Designing a minibinder against a DUF7718 domain-containing protein

A tryptophan stands out at the end of a largely hydrophobic stretch of strand on this target, a DUF7718 domain-containing protein from Bacteria candidate phyla. Beside the strand lies a helix bearing aromatic and charged side chains. The structures and outcomes here are all computed, and none comes from an experiment.

Target sequence: MAEKRYLLPVWTDTRIRHYHRTEGRRIVEFSLQLEVEVQGAWREVIRYDTAHDFAHIDRFTLPGKRRKERLELEYAEALTRAERDLKHNWYAYRERFLRGEFP

Starting binder, 71 residues: MSRSRRARRLIRALERIARRRLQAILDEPTDEDEPGDIDEDGYTLYPKSRLPLAPIRLYRRLRRAILRAFA

The two are predicted to dock like this:
């Protein structure tokens, strides 16, 4: 069983919080979260995670509204997509969040 | 073009350049086995040799210089 936990800074005020756990070659859980620093506090913008045996996406607005979306993918595929999505789209997500919109 | 608008245009151009270099670094395969500093939350900061910090640090320095010059 192996776990990985790391922060990846992607901008002066933006980072990806990465967690995943494996058993053998299998991904058994993960959580990837884009965060933006606002007024000295890190805010949740978008999160991919594996709560309750399926992958899903949580999106947050600056005021605190939340939207959930189911991701119909095997965990390894979902993790790979989450990494790619957050690494390529963080700027657009950041901009929408700071405007008070859903990422 | 006003000094303020020119400053914003320069900063956006620098931002685009820094983002392009950042994307190239982020797209590289990661050998994640190298240890990095651990923060207070138990998360490992991405090892400096693999972190996209250099473009970010340079962008921050240049942005500050532009803002000071056009203030």
């Amino acid at each position: 069983m192996a776990e990985k936990r790391y922060l990846l800074p992607v901008w002066t005020d933006t980072r990806i919080r990465h967690y995943h756990r494996t058993e053998g070659r299998r991904i058994v859980e993960f959580s990837l979260q884009l965060e933006v620093e606002v007024q000295g506090a890190w805010r949740e913008v978008i999160r991919y995670d594996t709560a309750h045996d399926f992958a899903h996406i949580d999106r947050f607005t600056l005021p605190g509204k939340r939207r959930k979306e189911r991701l119909e993918l095997e965990y390894a595929e979902a993790l790979t997509r989450a990494e790619r999505d957050l690494k390529h789209n963080w700027y657009a997500y950041r901009e929408r969040f700071l405007r008070g919109e859903f990422p | 073009m006003s000094r303020s608008r020119r400053a914003r245009r320069l900063i956006r151009a620098l931002e685009r350049i820094a983002r392009r270099r950042l994307q190239a670094i982020l797209d590289e395969p990661t050998d994640e086995d190298e240890p990095g500093d651990i923060d207070e939350d138990g998360y490992t900061l991405y090892p400096k040799s693999r972190l996209p910090l250099a473009p970010i640090r340079l962008y921050r320095r240049l942005r500050r210089a532009i803002l000071r010059a056009f203030a």

The binder has two helices joined by a long loop. In the starting model, its first helix meets the target's Leu8, Val10 and Trp11, along with Lys87, His88, Trp90 and Tyr91 on the target helix. Its loop runs along the target strand from Lys4 to Leu8, and its second helix covers target Pro9, Trp11 and Thr12. Each trial edits the working design, the best binder so far, and is compared with it.

1. Do Gln23Leu, Leu26Met and Gly42Trp together favour or disfavour binding to the target? Prediction: They disfavour it, and are dropped. In the first helix, Gln23 hydrogen-bonds to the backbone of target Lys87 and Leu26 rests on target Leu8 and Val10; the loop's Gly42 only grazes target Arg5. Leucine cannot make that side-chain bond, and tryptophan adds bulk where there was none. The variant cannot be placed reliably, however, and no single edit can be blamed.

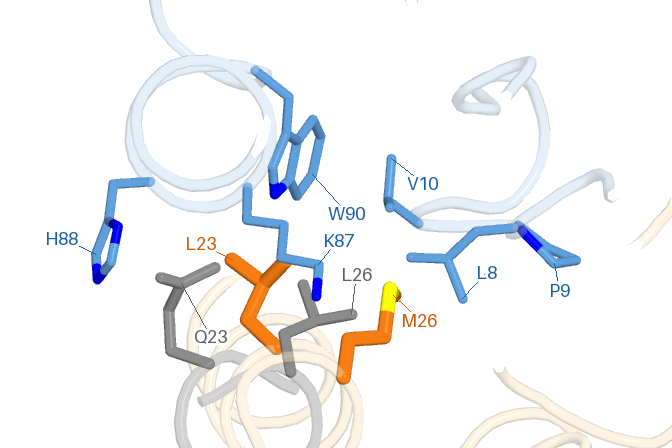
Gln23Leu and Leu26Met laid onto the earlier pose near target Leu8, Val10, Lys87 and His88, with old side chains grey, new ones orange and target residues blue. These views use one predicted model apiece and draw its polar contacts as dashes; the discussion ignores those that don't recur across predictions.

2. Thr44Val: keep or toss, binding-wise? Prediction: Either. Binding is about the same, so threonine stays. This loop residue forms backbone hydrogen bonds with target Arg5 and Leu7, which a similarly shaped valine could in principle also make. The variant's pose is too uncertain to confirm that.

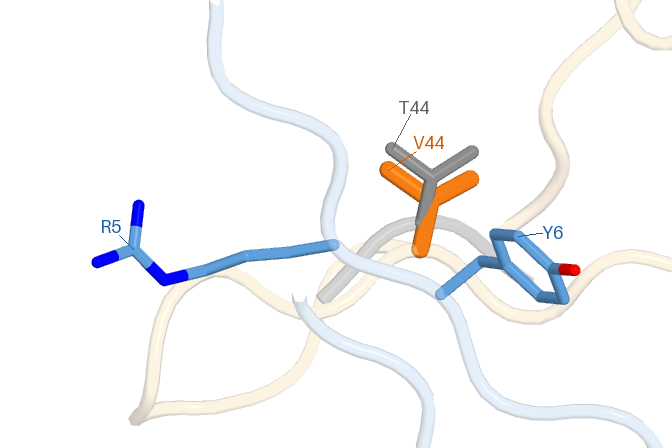
Thr44Val beside target Arg5 and Tyr6.

3. Are Asp27Glu, Leu45Thr and Pro52Ala likely to make the binder stickier toward the target? Prediction: No, likely unchanged, and none is kept. Position 27, in the first helix, gives up a hydrogen bond to target His88, and loop position 45 nearly loses hold of target Leu7. In the second helix, Ala52 just brushes target Pro9, where proline had no steady contact. Binder Tyr46 loses its bond to target Leu7, while a salt bridge from binder Glu32 to target Lys4 may compensate.

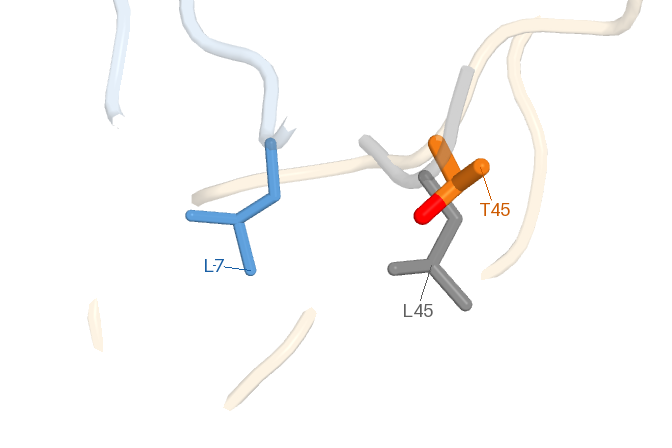
Leu45Thr beside target Leu7.

4. Does Leu22Ile favour or disfavour binding? Prediction: It favours binding, and joins the working design. Leucine at this first-helix position touches target Val10, whereas isoleucine reaches both Val10 and Trp11. Branching closer to the backbone seems to suit this hydrophobic surface, even though binder Gln23 loses its hydrogen bond to target Lys87.

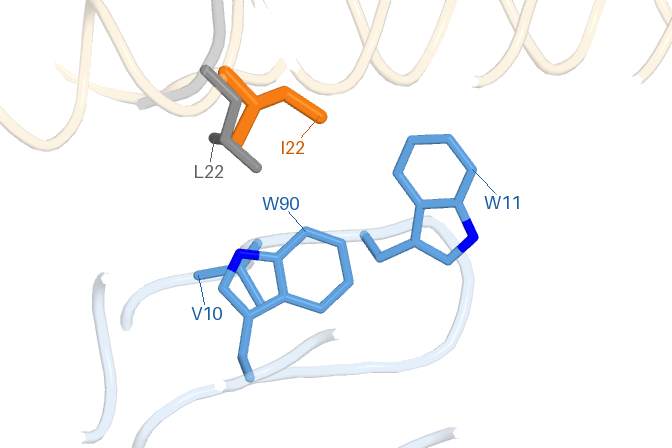
Leu22Ile among target Val10, Trp11 and Trp90.

5. Ile56Val: keep or toss for binding? Prediction: Toss; binding worsens. From the second helix, Ile56 spans target Pro9, Val10, Trp11 and Thr12. Valine, one carbon smaller, holds only the last two, and binder Tyr59 slips off Thr12 as well. That carbon probably fills space that matters.

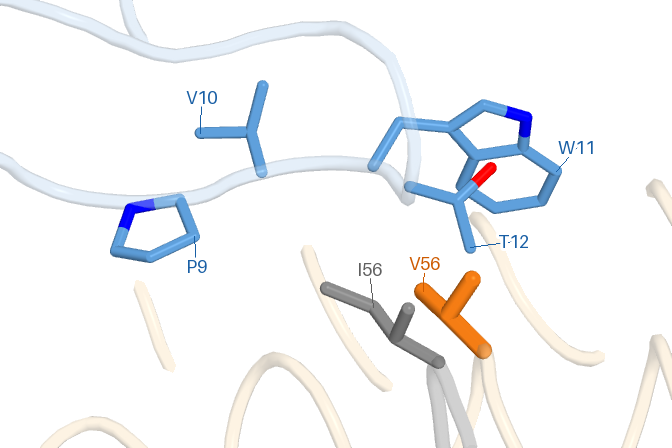
Ile56Val against target Pro9, Val10, Trp11 and Thr12.

6. Is Leu45Met likely to make the binder stickier? Prediction: No, likely much the same, so leucine remains. In the working design this loop leucine leans on target Pro9, and the longer, flexible methionine adds Leu7. Binder Arg60 gains a hydrogen bond to the backbone of target Thr12, but binder Asp39 loses a salt bridge with target Arg17. The changes may cancel.

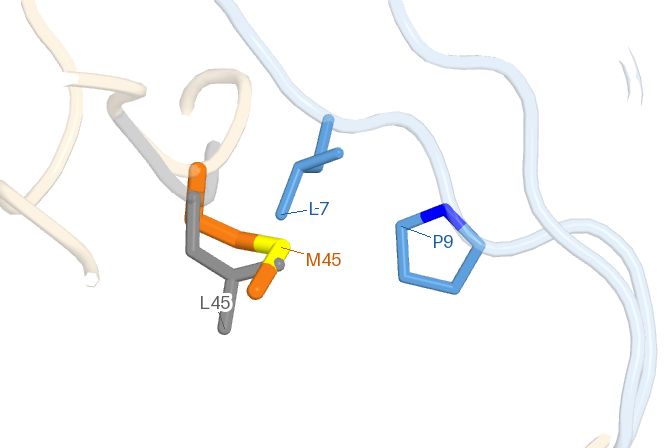
Leu45Met near target Leu7 and Pro9.

7. Does Arg19Pro favour or disfavour binding? Prediction: It strongly disfavours binding, and is discarded. Arg19 lays its long side chain against the target's aromatic trio of Trp11, Trp90 and Tyr91. The variant has no dependable pose. Proline lacks both that reach and the backbone NH a helix needs, so it may disrupt the first helix as well as the contact.

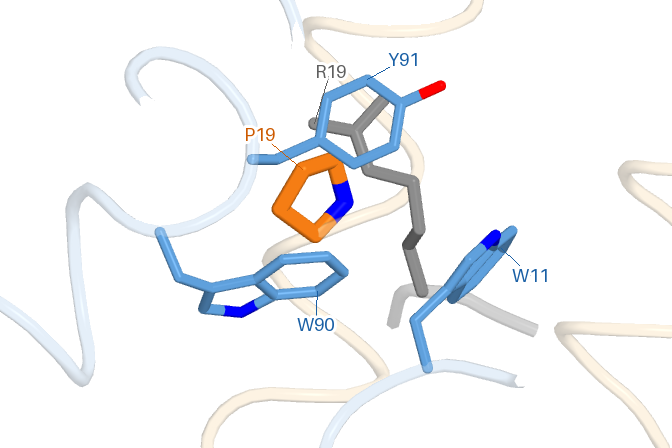
Arg19Pro facing target Trp11, Trp90 and Tyr91.

8. Ile22Val: keep or toss, binding-wise? Prediction: Either. Binding is essentially unaffected, and isoleucine stays. Valine preserves the contacts with target Val10 and Trp11, supporting the idea that early branching counts for more than length here. Elsewhere, binder Gln23 regains its bond to target Lys87 and binder Ile56 lets go of target Pro9.

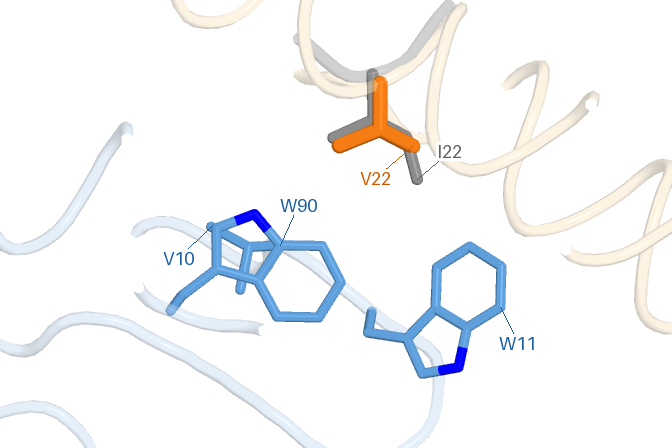
Ile22Val with target Val10, Trp11 and Trp90.

9. Are Arg19Thr, Ile22Thr and Asp27Trp likely to make the binder stickier? Prediction: No, likely less sticky, so all are set aside. With these first-helix edits the binder shifts on the target. Position 19 goes from covering three aromatic residues to skimming Tyr91, position 22 trades target Val10 and Trp11 for Trp90, and position 27 swaps a faint contact with target His88 for one with Leu8. Binder Glu15 also leaves Trp11. Short, polar threonines plausibly cover this surface poorly, though the edits' effects cannot be separated.

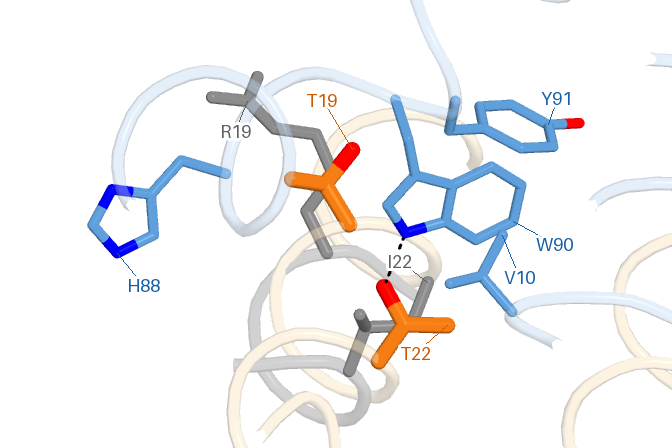
Arg19Thr and Ile22Thr, with the old binder laid onto the new pose, near target Val10, His88, Trp90 and Tyr91.

10. Does Pro52Leu favour or disfavour binding? Prediction: It strongly favours binding, and is carried forward. Proline, early in the second helix, only skims target Leu8, Pro9 and Val10, while leucine settles against Leu8 and Pro9. Better hydrophobic cover is a likely reason, and removing proline may also steady the helix. Binder Lys48 now meets target Leu8 as Leu26 leaves it, and Gln23 recovers its bond to target Lys87. The gain comes despite the loss of the salt bridge to target Arg17.

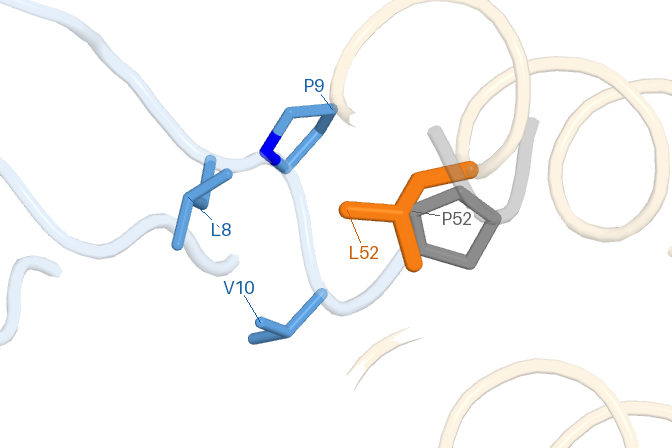
Pro52Leu over target Leu8, Pro9 and Val10.

11. Leu26Phe, Glu32Met and Leu52Val: keep or toss for binding? Prediction: Toss; binding worsens sharply. Phe26 extends beyond target Val10 to Leu8 and Lys87, but binder Ile22 loses Val10. In the loop, Met32 lies against target Tyr6, where glutamate only grazed Lys4. Val52 gives up leucine's firm contact with target Leu8 and Pro9. Crowding at 26 and lost reach at 52 are both plausible causes, and this trial cannot tell them apart.

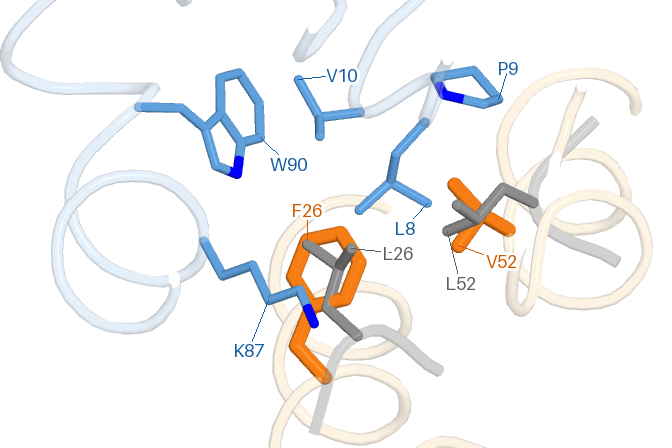
Leu26Phe and Leu52Val near target Leu8, Pro9, Val10 and Lys87.

12. Is Leu26Tyr likely to make the binder stickier? Prediction: No, likely far less sticky, and leucine is retained. Leu26 sits on target Val10, and with tyrosine there the model finds no convincing arrangement. A rigid ring with a polar tip may fit badly between the target's strand and helix.

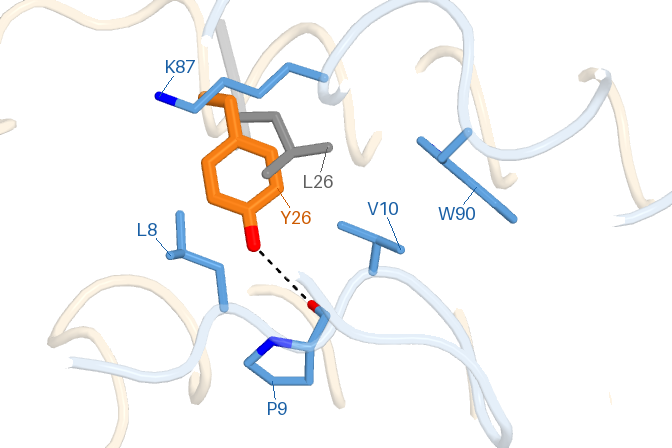
Leu26Tyr amid target Leu8, Val10, Lys87 and Trp90.

13. Does Ile56Tyr favour or disfavour binding? Prediction: It strongly disfavours binding, and is rejected. Isoleucine fits along the target from Pro9 to Thr12, while the tyrosine variant cannot be positioned with confidence. Since the smaller valine also fares worse, this spot appears selective for size and shape.

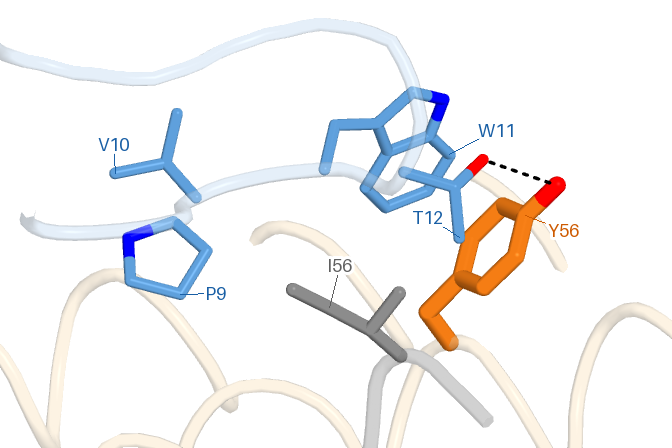
Ile56Tyr against the target stretch from Pro9 to Thr12.

14. Ser49Ala: keep or toss, binding-wise? Prediction: Either. Binding hardly changes, so serine stays in the working design. Near the start of the second helix, Ser49 hydrogen-bonds to the backbone of target Leu7. Alanine instead touches target Pro9, and binder Tyr46 picks up target Leu8. A polar contact seems to be traded evenly for nonpolar ones.

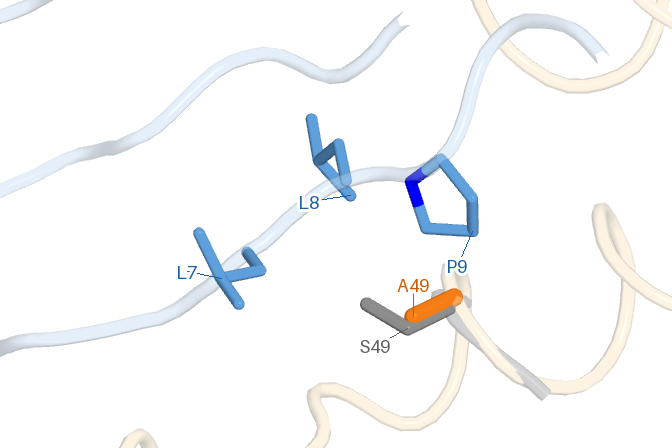
Ser49Ala beside target Leu7, Leu8 and Pro9.

15. Is Glu15Asp likely to make the binder stickier? Prediction: No, likely less sticky, so glutamate remains. Both acids at this first-helix position touch target Trp11 and hydrogen-bond to target Tyr91, and the variant even adds contacts with target Leu7 and Pro9. The contacts do not explain the decline. Aspartate's shorter reach or weaker preference for helices might contribute.

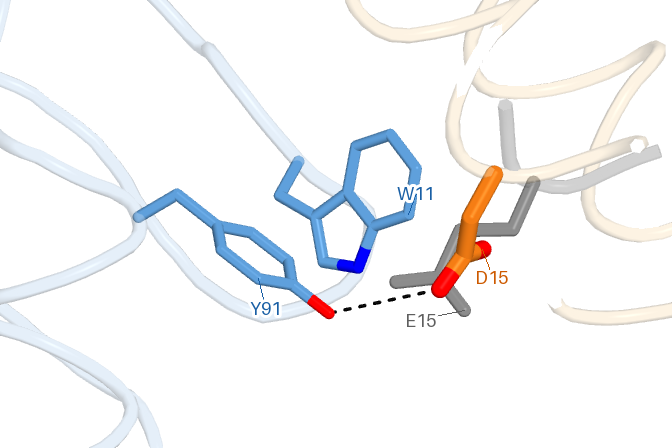
Glu15Asp next to target Trp11 and Tyr91.

16. Does Tyr43Gln favour or disfavour binding? Prediction: It does neither, and is not adopted. Glutamine in this loop position rests on target Leu7 just as tyrosine does, although the pose shifts and brings binder Glu32 near the like-charged target Glu83. The aromatic ring appears dispensable.

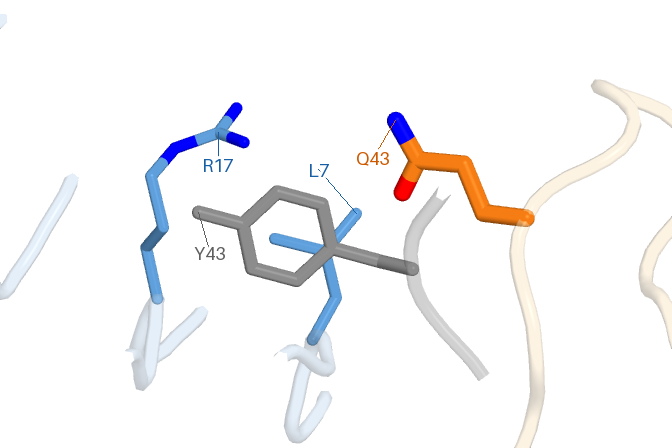
Tyr43Gln, with the old binder laid onto the new pose, near target Leu7 and Arg17.

17. Leu45Phe: keep or toss for binding? Prediction: Either. Binding is about level, and leucine stays. Leu45 by now has no consistent contact with the target. Phenylalanine reaches target Pro9, and binder Thr44 gains a hydrogen bond to the backbone of target Arg5. As with methionine, extra contact from this loop position seems to add little.

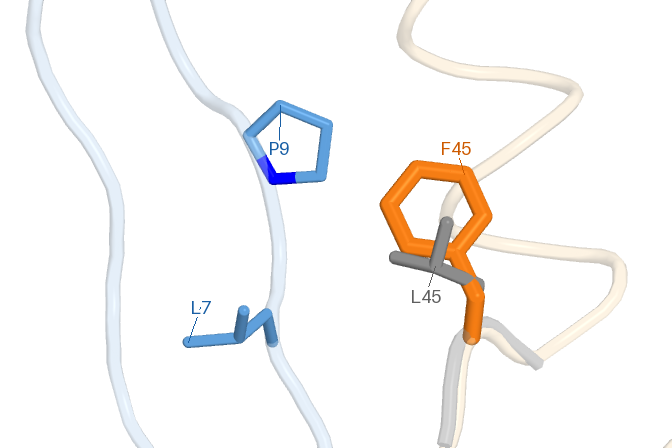
Leu45Phe near target Leu7 and Pro9.

18. Is Leu26Trp likely to make the binder stickier? Prediction: No, likely much less sticky, and it is dropped. Tryptophan keeps leucine's contact with target Val10 and adds Ile16, Lys87 and Trp90, while binder Asp27 forms a salt bridge with that lysine. Yet binder Ile22 loses target Val10 and binder Lys48 loses target Leu8, just as in the phenylalanine variant. A large ring here probably wins its own contacts by displacing its neighbours.

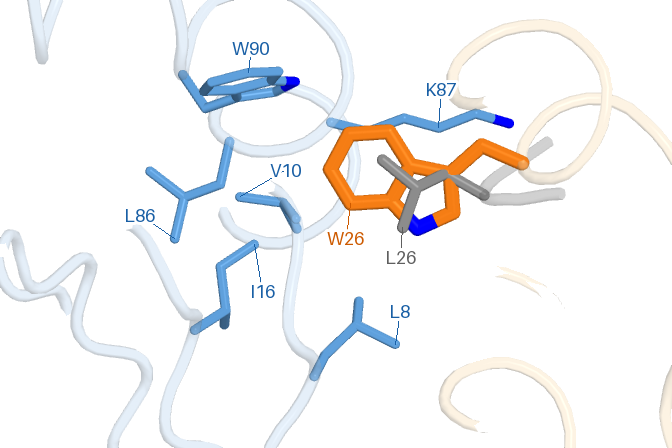
Leu26Trp among target Leu8, Val10, Ile16, Lys87 and Trp90.

19. Do Thr44Pro, Ser49Ala and Arg60Thr together favour or disfavour binding? Prediction: They favour it, and all are kept. Thr44 has no stable contact in the working design, whereas Pro44 nestles against target Arg5 and Tyr6 and makes a backbone hydrogen bond with Leu7. Ala49 again exchanges serine's bond to target Leu7 for contact with Pro9, and Thr60, in the second helix, largely withdraws from target Thr12. Binder Leu26 regains target Leu8 and Glu32 bonds to target Lys4, while Leu52 loses target Pro9. Proline may hold the loop in a useful shape, but only Ser49Ala has been tried alone, with little effect, so the credit belongs to the combination.

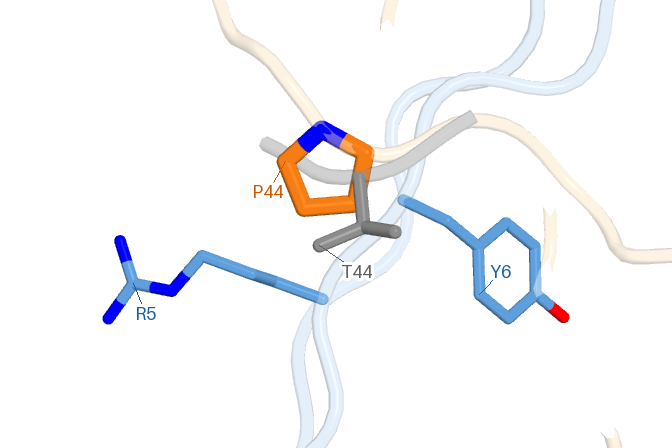
Thr44Pro beside target Arg5 and Tyr6.

The best design overall carries Leu22Ile, Thr44Pro, Ser49Ala, Pro52Leu and Arg60Thr. It is predicted to bind far better than the starting binder, and its interface is modelled with confidence.

Final sequence: MSRSRRARRLIRALERIARRRIQAILDEPTDEDEPGDIDEDGYPLYPKARLLLAPIRLYTRLRRAILRAFA

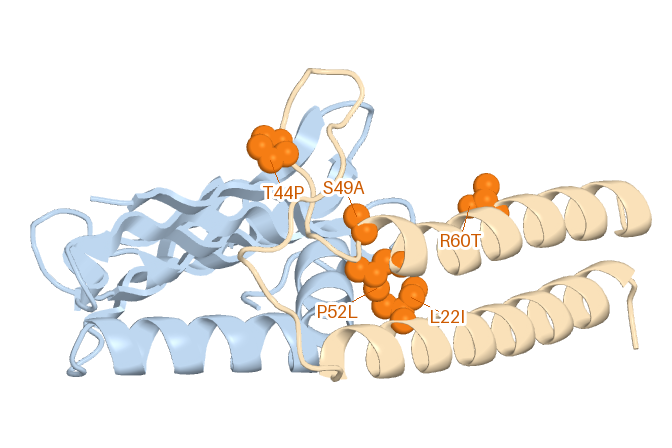
The whole final complex, with the target pale blue, the binder pale orange and side chains that differ from the start shown as orange spheres.

What does this target want from a binder? The predictions favour close, mostly hydrophobic cover of the target strand from Leu8 to Thr12, with Trp11 surrounded by binder Glu15, Ala18, Arg19, Ile22, Ile56 and Tyr59. In the first helix they favour glutamate over aspartate at 15, the long arginine at 19 against the target's aromatic residues, isoleucine or valine at 22, and leucine at 26. In the second helix they favour isoleucine at 56 and leucine at 52. The latter gives the largest predicted gain, although it is not among the final model's steady contacts.

Along the target strand from Lys4 to Leu7, the best model has a loop held by backbone hydrogen bonds from binder Glu32, Pro44 and Tyr46. Positions 43, 45 and 49 tolerate the alternatives tried. The predictions argue against aromatic rings at 26, a smaller or much bulkier side chain at 56, and proline at 19. They also caution against judging an edit by its new contacts alone, since a side chain can touch more of this target while costing its neighbours their fit.